The target is a bacterial DUF1488 domain-containing protein.

Target sequence: MALNFPNPSRSFDAARNGVRFTGHDGLFEVSFLVEAAALAKSESGRPDDPGMDTLDADERREAGALSAFDRQRRSVQDVAREAYSNARHASYVLVSSDFR

Starting antibody Fv, with heavy and light chains each numbered sequentially: VH: EVQLLESGGGLVQPGGSLRLSCAASGFSPPFVLMSWVRQAPGKGLEWVSSIKVRKGNTYYADSVKGRFTISRDNSKNTLYLQMNSLRAEDTAVYYCARLPLVLLFYDDNSVVWGQGTTVTVSS VL: QAVLTQPASLSASPGASASLTCTLRSGISVGKYAIYWYQQKPGSPPQYLLRYYSDSIKQQGSGVPSRFSGSKDASANAGILLISGLQSEDEADYYCMILQGLDEVFGGGTKLTVL

Here is the predicted structure of the unmutated complex.
Amino acid sequence: MALNFPNPSRSFDAARNGVRFTGHDGLFEVSFLVEAAALAKSESGRPDDPGMDTLDADERREAGALSAFDRQRRSVQDVAREAYSNARHASYVLVSSDFR
Amino acid sequence: EVQLLESGGGLVQPGGSLRLSCAASGFSPPFVLMSWVRQAPGKGLEWVSSIKVRKGNTYYADSVKGRFTISRDNSKNTLYLQMNSLRAEDTAVYYCARLPLVLLFYDDNSVVWGQGTTVTVSS
Amino acid sequence: QAVLTQPASLSASPGASASLTCTLRSGISVGKYAIYWYQQKPGSPPQYLLRYYSDSIKQQGSGVPSRFSGSKDASANAGILLISGLQSEDEADYYCMILQGLDEVFGGGTKLTVL
């Protein structure tokens, strides 16, 4: 019943434009993808990171998504727990409408 | 933990060639610049060349442009510096460094330096 | 004209504070750049201390004591490395650096003597 996130790793999925991460319900591993658009919903303004100027557009998209995920990790995990409690699946896509 | 180990330094005659290697180990964050920085005896730090690890873009100081080539072997996680047409003023300790490009809040976003390898260009 | 200028030497007493400056050339604004700081002791490679862009975007190197801190003085167009509670092991060469595009630009270094 309790979904936990013992593995803090995450990765960018360029084809889906989102961030992948995993949770665990005991022995059962659960896969999540949170769309970059969902992460952007809670971000105010541009990231104030001077390193972004050293990146091309694809790199900025990935860095922005990963950075937004890291800032919102607890909120994303809460949304993931809610999605998991509503219906049991092995994988989930968290979209903008899943966030307040 | 990321560790960097340089090798390939030595004594070489002016006009000669030498290839430096930098073996990287441990986990690395995305969007990393790998660099060669040199220090002549009794002098300060001088940037030589850099490469974006994932994209492969290369950058050179004017003092080495056309003579030095930075490259990376993706399969070996190894950085190289091919040095051609060496001059006495290239005599230095050569350091390999890893510089994360994005100032994200990750624990492992530190700049990492190797131990250095010495190049002496002398007749 | 050098892109980054550091004083060649600085002396301070144990227990005091040292303020090391890294001044950017006219036409290059310190506000635009993260300032990287490195310590180098004789016979050793440089070691990363910290980088400072703003109070909200900064990083202390792993194991670097909190008595080392970074800041900027906009009116002087300079990055600042502050070392408080100076100890004898702080005697070293200190280099600043910026990324100008993807070119790494180092200052000339400051030799700090703790008397």
């Amino acid at each position: 019943m309790a979904l936990n996130f013992p593995n803090p790793s995450r990765s960018f999925d360029a084809a889906r434009n989102g961030v992948r991460f995993t949770g665990h319900d005991g022995l059962f591993e659960v896969s999540f993808l949170v769309e970059a658009a969902a992460l952007a919903k809670s971000e105010s303004g541009r990231p104030d990171d001077p390193g972004m100027d050293t990146l091309d557009a694809d790199e900025r998209r990935e860095a922005g998504a990963l950075s937004a995920f890291d800032r919102q990790r607890r909120s994303v995990q809460d949304v993931a727990r809610e999605a998991y409690s509503n219906a049991r699946h092995a994988s989930y896509v968290l979209v903008s409408s899943d966030f307040r | 933990e990321v560790q960097l180990l340089e090798s390939g330094g030595g004594l070489v005659q002016p006009g000669g060639s030498l290839r430096l290697s930098c073996a990287a180990s441990g986990f690395s964050p995305p969007f990393v610049l790998m660099s060669w920085v040199r220090q002549a005896p009794g002098k300060g730090l001088e940037w030589v060349s850099s490469i974006k690890v994932r994209k492969g873009n290369t950058y050179y100081a004017d003092s080495v442009k056309g003579r030095f080539t930075i490259s990376r072997d993706n399969s070996k996680n190894t950085l190289y510096l091919q040095m051609n047409s060496l001059r006495a003023e290239d005599t230095a300790v050569y350091y390999c460094a890893r510089l994360p490009l994005v100032l994200l809040f990750y624990d492992d976003n530190s700049v990492v330096w190797g131990q250095g390898t010495t190049v002496t260009v002398s007749s | 004209q050098a892109v980054l200028t550091q004083p060649a030497s600085l002396s301070a007493s144990p227990g005091a504070s040292a303020s090391l400056t890294c001044t950017l050339r006219s036409g290059i604004s310190v506000g635009k750049y993260a300032i990287y700081w490195y310590q180098q002791k004789p016979g050793s490679p440089p070691q990363y201390l910290l980088r400072y862009y703003s109070d909200s975007i900064k990083q202390q190197g792993s194991g670097v004591p909190s008595r080392f801190s970074g800041s900027k003085d906009a009116s002087a167009n300079a990055g600042i490395l502050l070392i408080s509670g100076l100890q004898s092991e702080d005697e070293a060469d200190y280099y600043c650096m910026i990324l100008q595009g993807l070119d790494e630009v180092f200052g000339g270094g400051t030799k700090l003597t703790v008397l």

All structures and binding outcomes here are predictions, with no experimental affinity measurements behind them.

## Step 1: light Y53H

Light Y53H leaves the modelled interaction about as strong as that of the template, the best design so far and at this point the starting Fv. In CDR-L2, tyrosine lies against target P50, and the smaller histidine ring does the same. Light I57 also meets P50, while heavy D107 comes near the like charge of target D70. The template keeps its tyrosine.

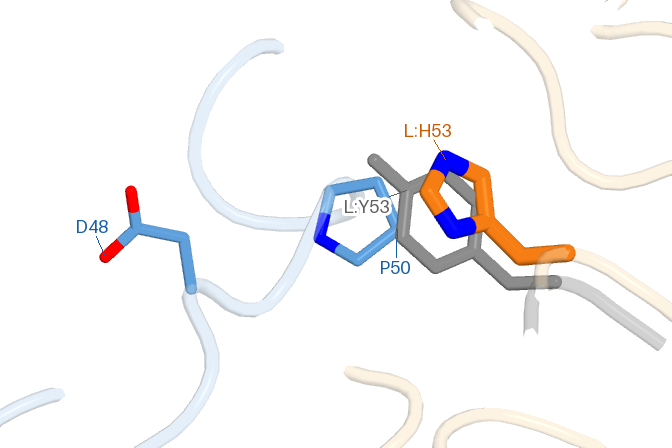
Light Y53H beside target D48 and P50, with the old side chain in gray, the new one in orange and target residues in blue. Each close-up shows one of several predicted models, with close polar atoms joined by dashes; the discussion ignores those that don't recur across predictions.

## Step 2: light L102D

With light L102D, the modelled interaction gets weaker. This CDR-L3 leucine rests against target T54, whereas aspartate finds no lasting partner. Heavy K52 also loses its salt bridge to target E59, and heavy D107 gains one to target R73 while approaching the acidic D70. Removing nonpolar cover from the threonine is a plausible cost, and the substitution is dropped.

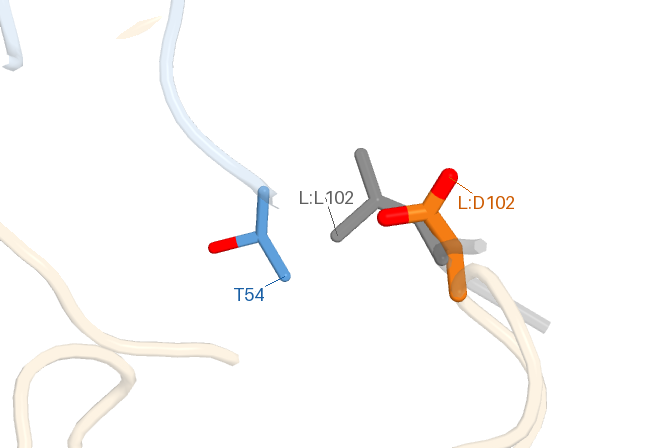
Light L102D shown with target T54.

## Step 3: heavy F31K

Heavy F31K makes the modelled interaction far weaker. The CDR-H1 phenylalanine covers target loop residue L55 and helix residues E59, E62 and A63. With lysine, the complex cannot be placed reliably, so the new contacts are unknown. Although the glutamates might seem to invite a positive charge, this patch probably favors a flat ring lying across its carbon atoms. Heavy F31 stays.

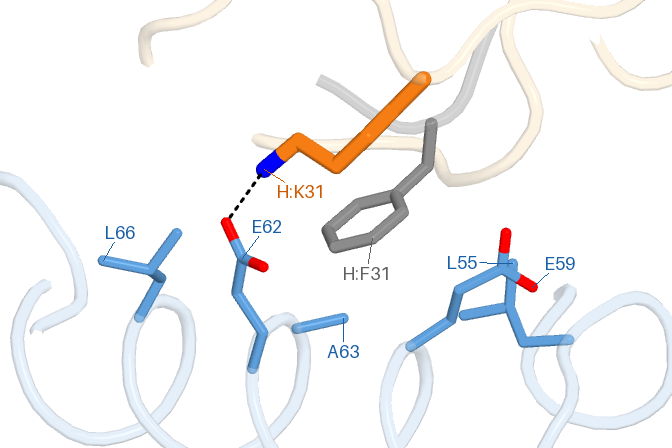
Heavy F31K among target L55, E59, E62, A63 and L66.

## Step 4: light L102N

The substitution light L102N weakens the modelled interaction and is set aside. Asparagine only grazes target T54, where leucine makes a steady contact. Because asparagine is neutral, charge alone is unlikely to explain the aspartate result in step 2. The simpler inference is that both polar residues lack the hydrocarbon surface that suits the threonine.

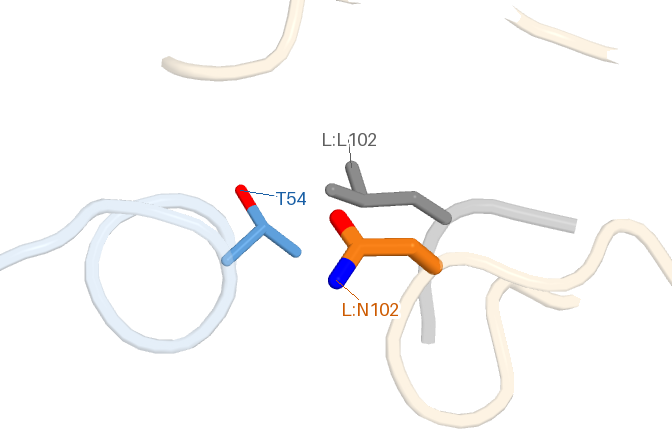
Light L102N shown with target T54.

## Step 5: heavy L104F and light Y53F

Together, heavy L104F and light Y53F make little difference to the modelled interaction. Phenylalanine takes over the CDR-H3 leucine's contact with target S67, and light F53 still meets target P50, suggesting that the tyrosine hydroxyl is dispensable. Heavy V102 gains a contact with target M52, without evident benefit. Neither substitution is kept.

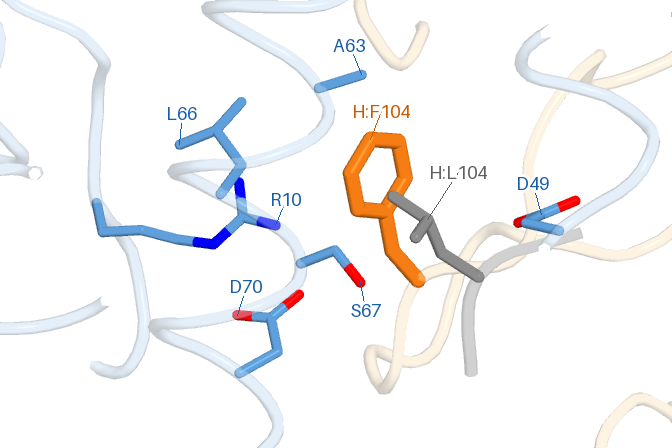
Heavy L104F with target R10, D49, A63, L66, S67 and D70.

## Step 6: heavy F31H and Y106E

When heavy F31H is paired with heavy Y106E, the modelled interaction holds about level. Histidine covers the same target residues as phenylalanine, namely L55, E59, E62 and A63, which supports the idea that a flat ring matters there. In CDR-H3, glutamate retains tyrosine's contact with target D70 and adds a hydrogen bond through its backbone. The two substitutions could be offsetting each other, and the template takes neither.

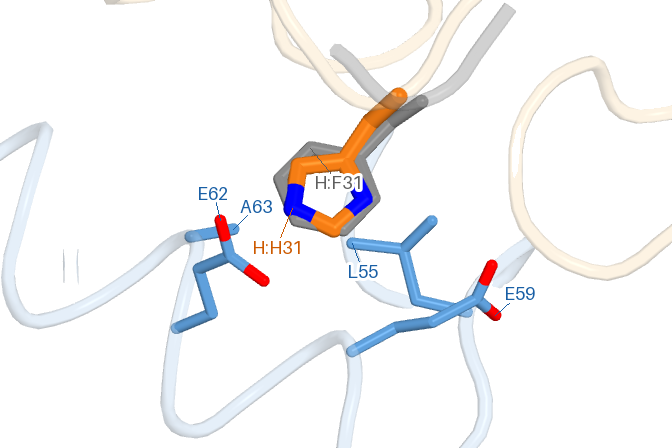
Heavy F31H against target L55, E59, E62 and A63.

## Step 7: heavy K52R

Heavy K52R leaves the modelled interaction essentially unchanged. The CDR-H2 lysine forms a salt bridge with target E59 and a hydrogen bond to the backbone of target T54; arginine preserves only the bridge. Heavy L101 also loses contact with T54, and heavy D107 nears the like-charged target D70. These apparent costs do not show in the outcome. Lysine remains in the template.

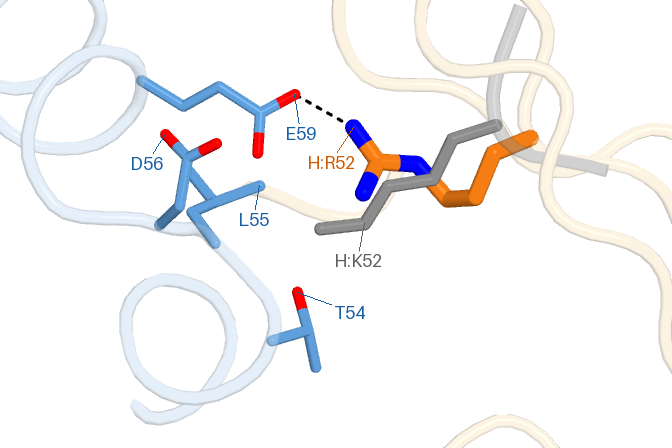
Heavy K52R near target T54, L55, D56 and E59.

## Step 8: heavy L104M and light Y53W

Combining heavy L104M with light Y53W neither strengthens nor weakens the modelled interaction appreciably. Methionine trades leucine's contact with target S67 for one with target D49, to which its backbone also hydrogen bonds. Tryptophan sits against target P50 as tyrosine does, so that site appears to accommodate a larger ring. The template is unchanged.

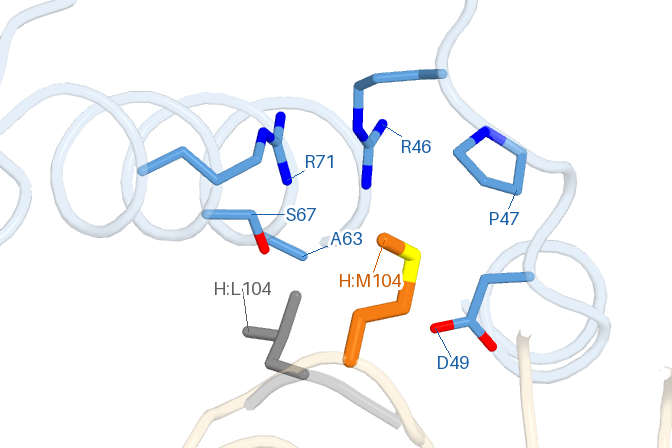
Heavy L104M with target R46, P47, D49, A63, S67 and R71.

## Step 9: light Y53L and L102N

Light Y53L and light L102N together give a weaker modelled interaction, and both are dropped. Light L53 maintains the contact with target P50, but light N102 again only brushes target T54. Heavy K52 loses its salt bridge to target E59, while heavy V102 reaches target M52. Since L102N is unfavorable alone in step 4, it is the likelier cause, though the effect of Y53L is not isolated.

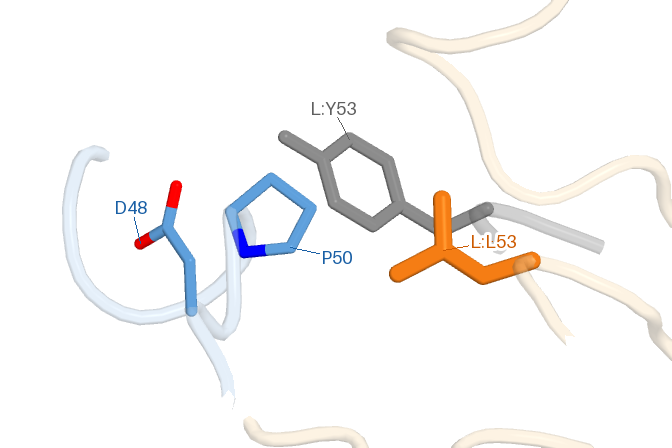
Light Y53L beside target D48 and P50.

## Step 10: heavy L104F and light K32R

With heavy L104F and light K32R, the modelled interaction stays much the same. As in step 5, phenylalanine replaces leucine against target S67, and heavy V102 picks up target M52. In CDR-L1, lysine and arginine both lie at the margin of the interface, just within reach of target P50. Neither substitution goes forward.

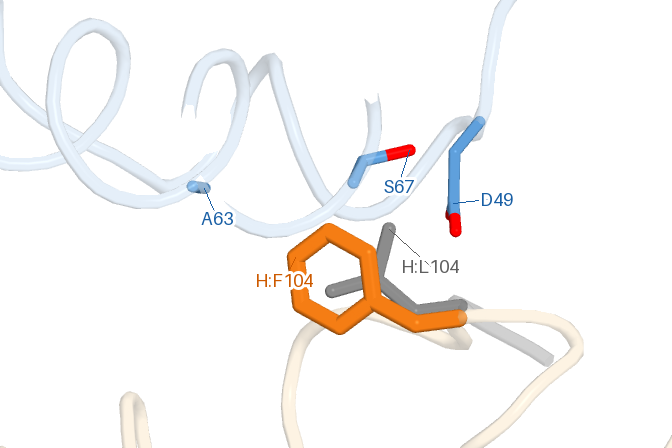
Heavy L104F near target D49, A63 and S67.

## Step 11: light G101V

Light G101V has no clear effect on the modelled interaction. This CDR-L3 position makes only glancing contact with target T54 as either glycine or valine, so the added hydrocarbon probably covers little target surface. The template retains glycine.

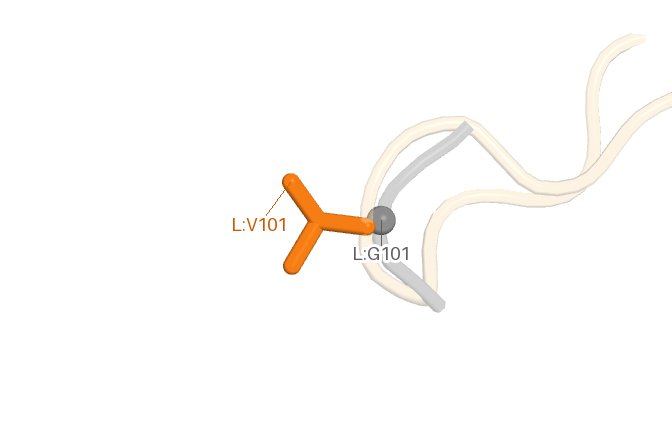
Light G101V, with no target residue close enough to be drawn.

## Step 12: heavy R54K and light I57V

After heavy R54K and light I57V, the modelled interaction is about as strong as before. Lysine preserves the CDR-H2 arginine's salt bridge with target E62, suggesting that either positive group serves. In CDR-L2, isoleucine skims target D48, D49 and P50, whereas valine settles against target P47. Both substitutions conserve the local chemistry, and neither is adopted.

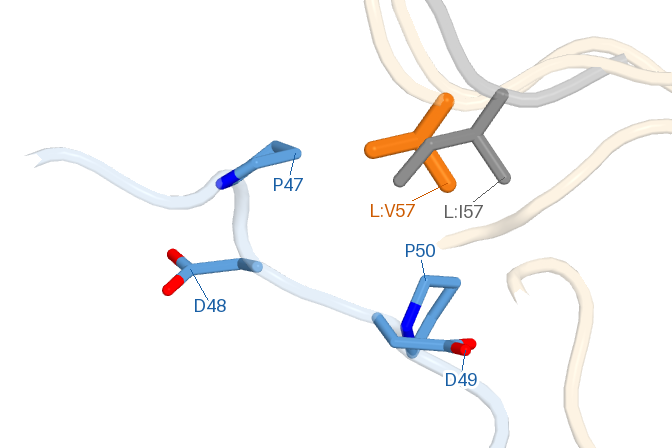
Light I57V alongside target P47, D48, D49 and P50.

## Step 13: heavy F31K and L103K

Heavy F31K with heavy L103K weakens the modelled interaction greatly. In the template, heavy F31 covers the patch around target L55 and A63, while heavy L103 in CDR-H3 touches target P50 and hydrogen bonds through its backbone to target D49. The variant yields no dependable binding geometry and is discarded. F31K alone produces a large loss in step 3, so this step says little about L103K.

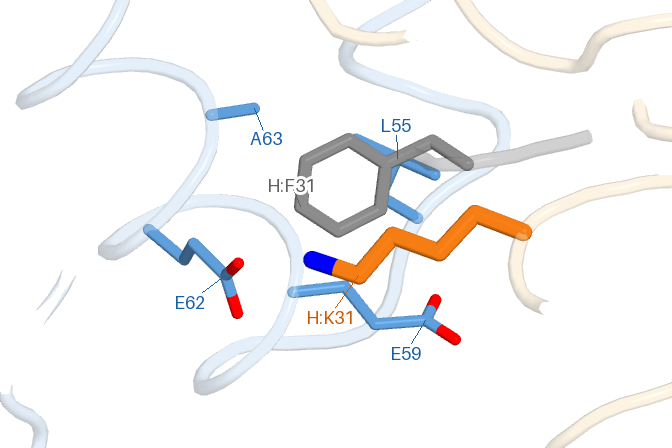
Heavy F31K with target L55, E59, E62 and A63.

## Step 14: heavy L103I and F105P

With heavy L103I and heavy F105P, the modelled interaction gets stronger, and this variant becomes the template. Isoleucine keeps the backbone hydrogen bond to target D49 but gives up leucine's contact with target P50. Proline rests on target D70, whereas the phenylalanine it replaces has no consistent partner.

Their CDR-H3 neighbors gain contacts too: heavy V102 with target M52, heavy L104 with target L66, and heavy Y106 with target P8. Proline and beta-branched isoleucine both restrict the backbone, so they may favor a loop shape that fits this surface. The credit belongs to the pair, as neither is tested alone.

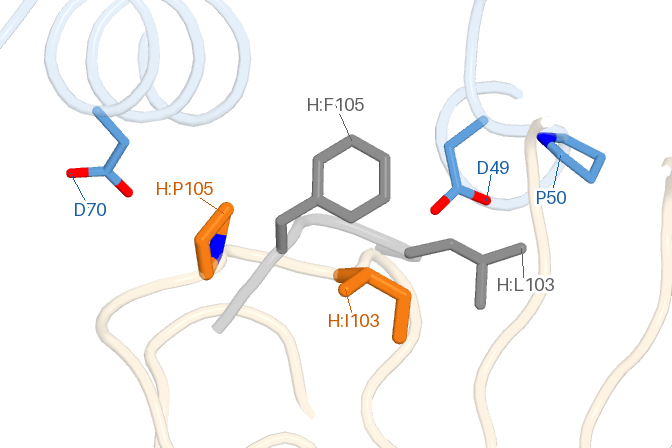
Heavy F105P and L103I with target D49, P50 and D70.

## Step 15: heavy K52D

On the new template, heavy K52D strengthens the modelled interaction and is carried forward. Lysine's salt bridge to target E59 and hydrogen bond to the target T54 backbone both disappear, leaving aspartate near the like charge of E59. Heavy L101 also loses touch with target T54 and L55.

These local changes do not explain the gain. Elsewhere, heavy P105 reaches target S67, and heavy Y106 adds a contact with target R10 and a backbone hydrogen bond to target D70. The Fv may be settling in a way that favors this part of CDR-H3.

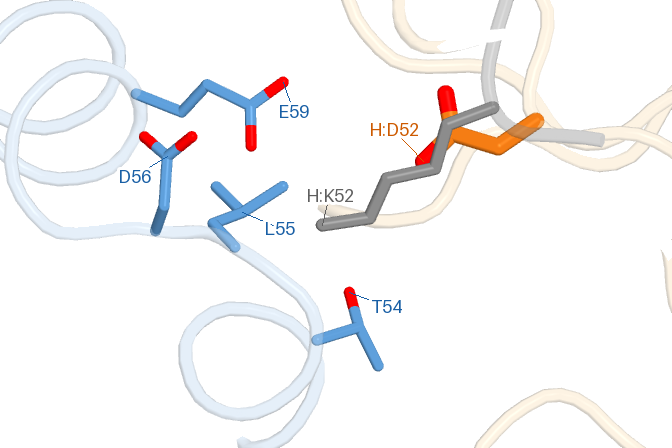
Heavy K52D near target T54, L55, D56 and E59.

## Step 16: light A34Y

Light A34Y gives a stronger modelled interaction and joins the template. The small CDR-L1 alanine hardly reaches target P50, while tyrosine lies against both D49 and P50 and hydrogen bonds to D49. Light R51 loses its salt bridge to that aspartate, but heavy V102 now contacts it, light I57 meets target P50, and heavy L101 returns to target T54. Tyrosine probably suits this site because it offers both a ring for the proline and a polar partner for the aspartate.

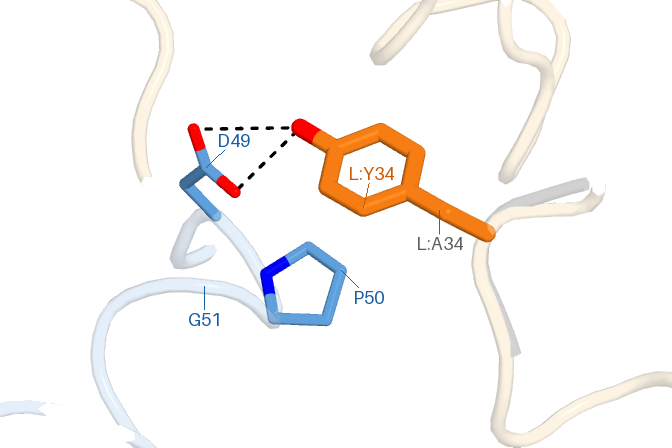
Light A34Y beside target D49, P50 and G51.

## What the predictions favor

The best design carries heavy K52D, L103I and F105P together with light A34Y. Its modelled interaction is far stronger than that of the starting Fv, and its interface is predicted with confidence.

Final sequence: VH: EVQLLESGGGLVQPGGSLRLSCAASGFSPPFVLMSWVRQAPGKGLEWVSSIDVRKGNTYYADSVKGRFTISRDNSKNTLYLQMNSLRAEDTAVYYCARLPLVILPYDDNSVVWGQGTTVTVSS VL: QAVLTQPASLSASPGASASLTCTLRSGISVGKYYIYWYQQKPGSPPQYLLRYYSDSIKQQGSGVPSRFSGSKDASANAGILLISGLQSEDEADYYCMILQGLDEVFGGGTKLTVL

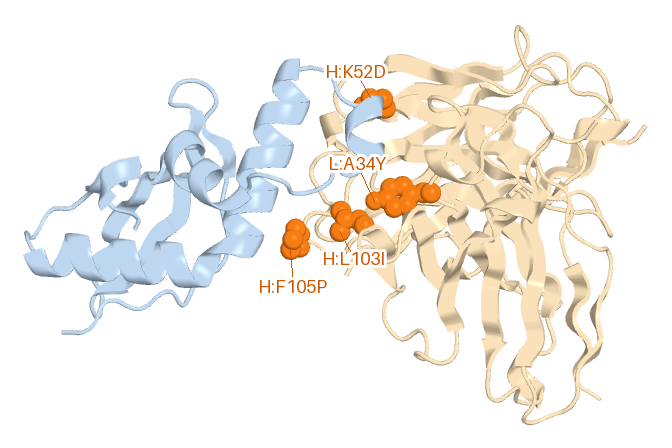
The whole final complex, with the target in pale blue, the binder in pale orange and side chains that differ from the start as orange spheres.

The predictions favor a largely nonpolar CDR-H3 from heavy L101 to Y106, spanning target D49 to T54, the helical surface from A63 to R73, and the P8 to R10 loop. Isoleucine at heavy 103 with proline at heavy 105 is the preferred combination, and heavy D107 adds a salt bridge to target R10. Around that loop, the favored side chains are a flat ring at heavy 31, leucine at light 102 against target T54, and tyrosine at light 34 against target D49 and P50. Light 53 tolerates varied rings and heavy 104 other large hydrophobic residues, with no clear predicted gain.

The substitutions to avoid are lysine at heavy 31 and small polar or acidic residues at light 102. Charge matching alone is a poor guide on this acidic surface: a positive residue at heavy 54 pairs with target E62, yet at heavy 52, at least alongside the altered CDR-H3, the predictions prefer aspartate to a salt-bridging lysine.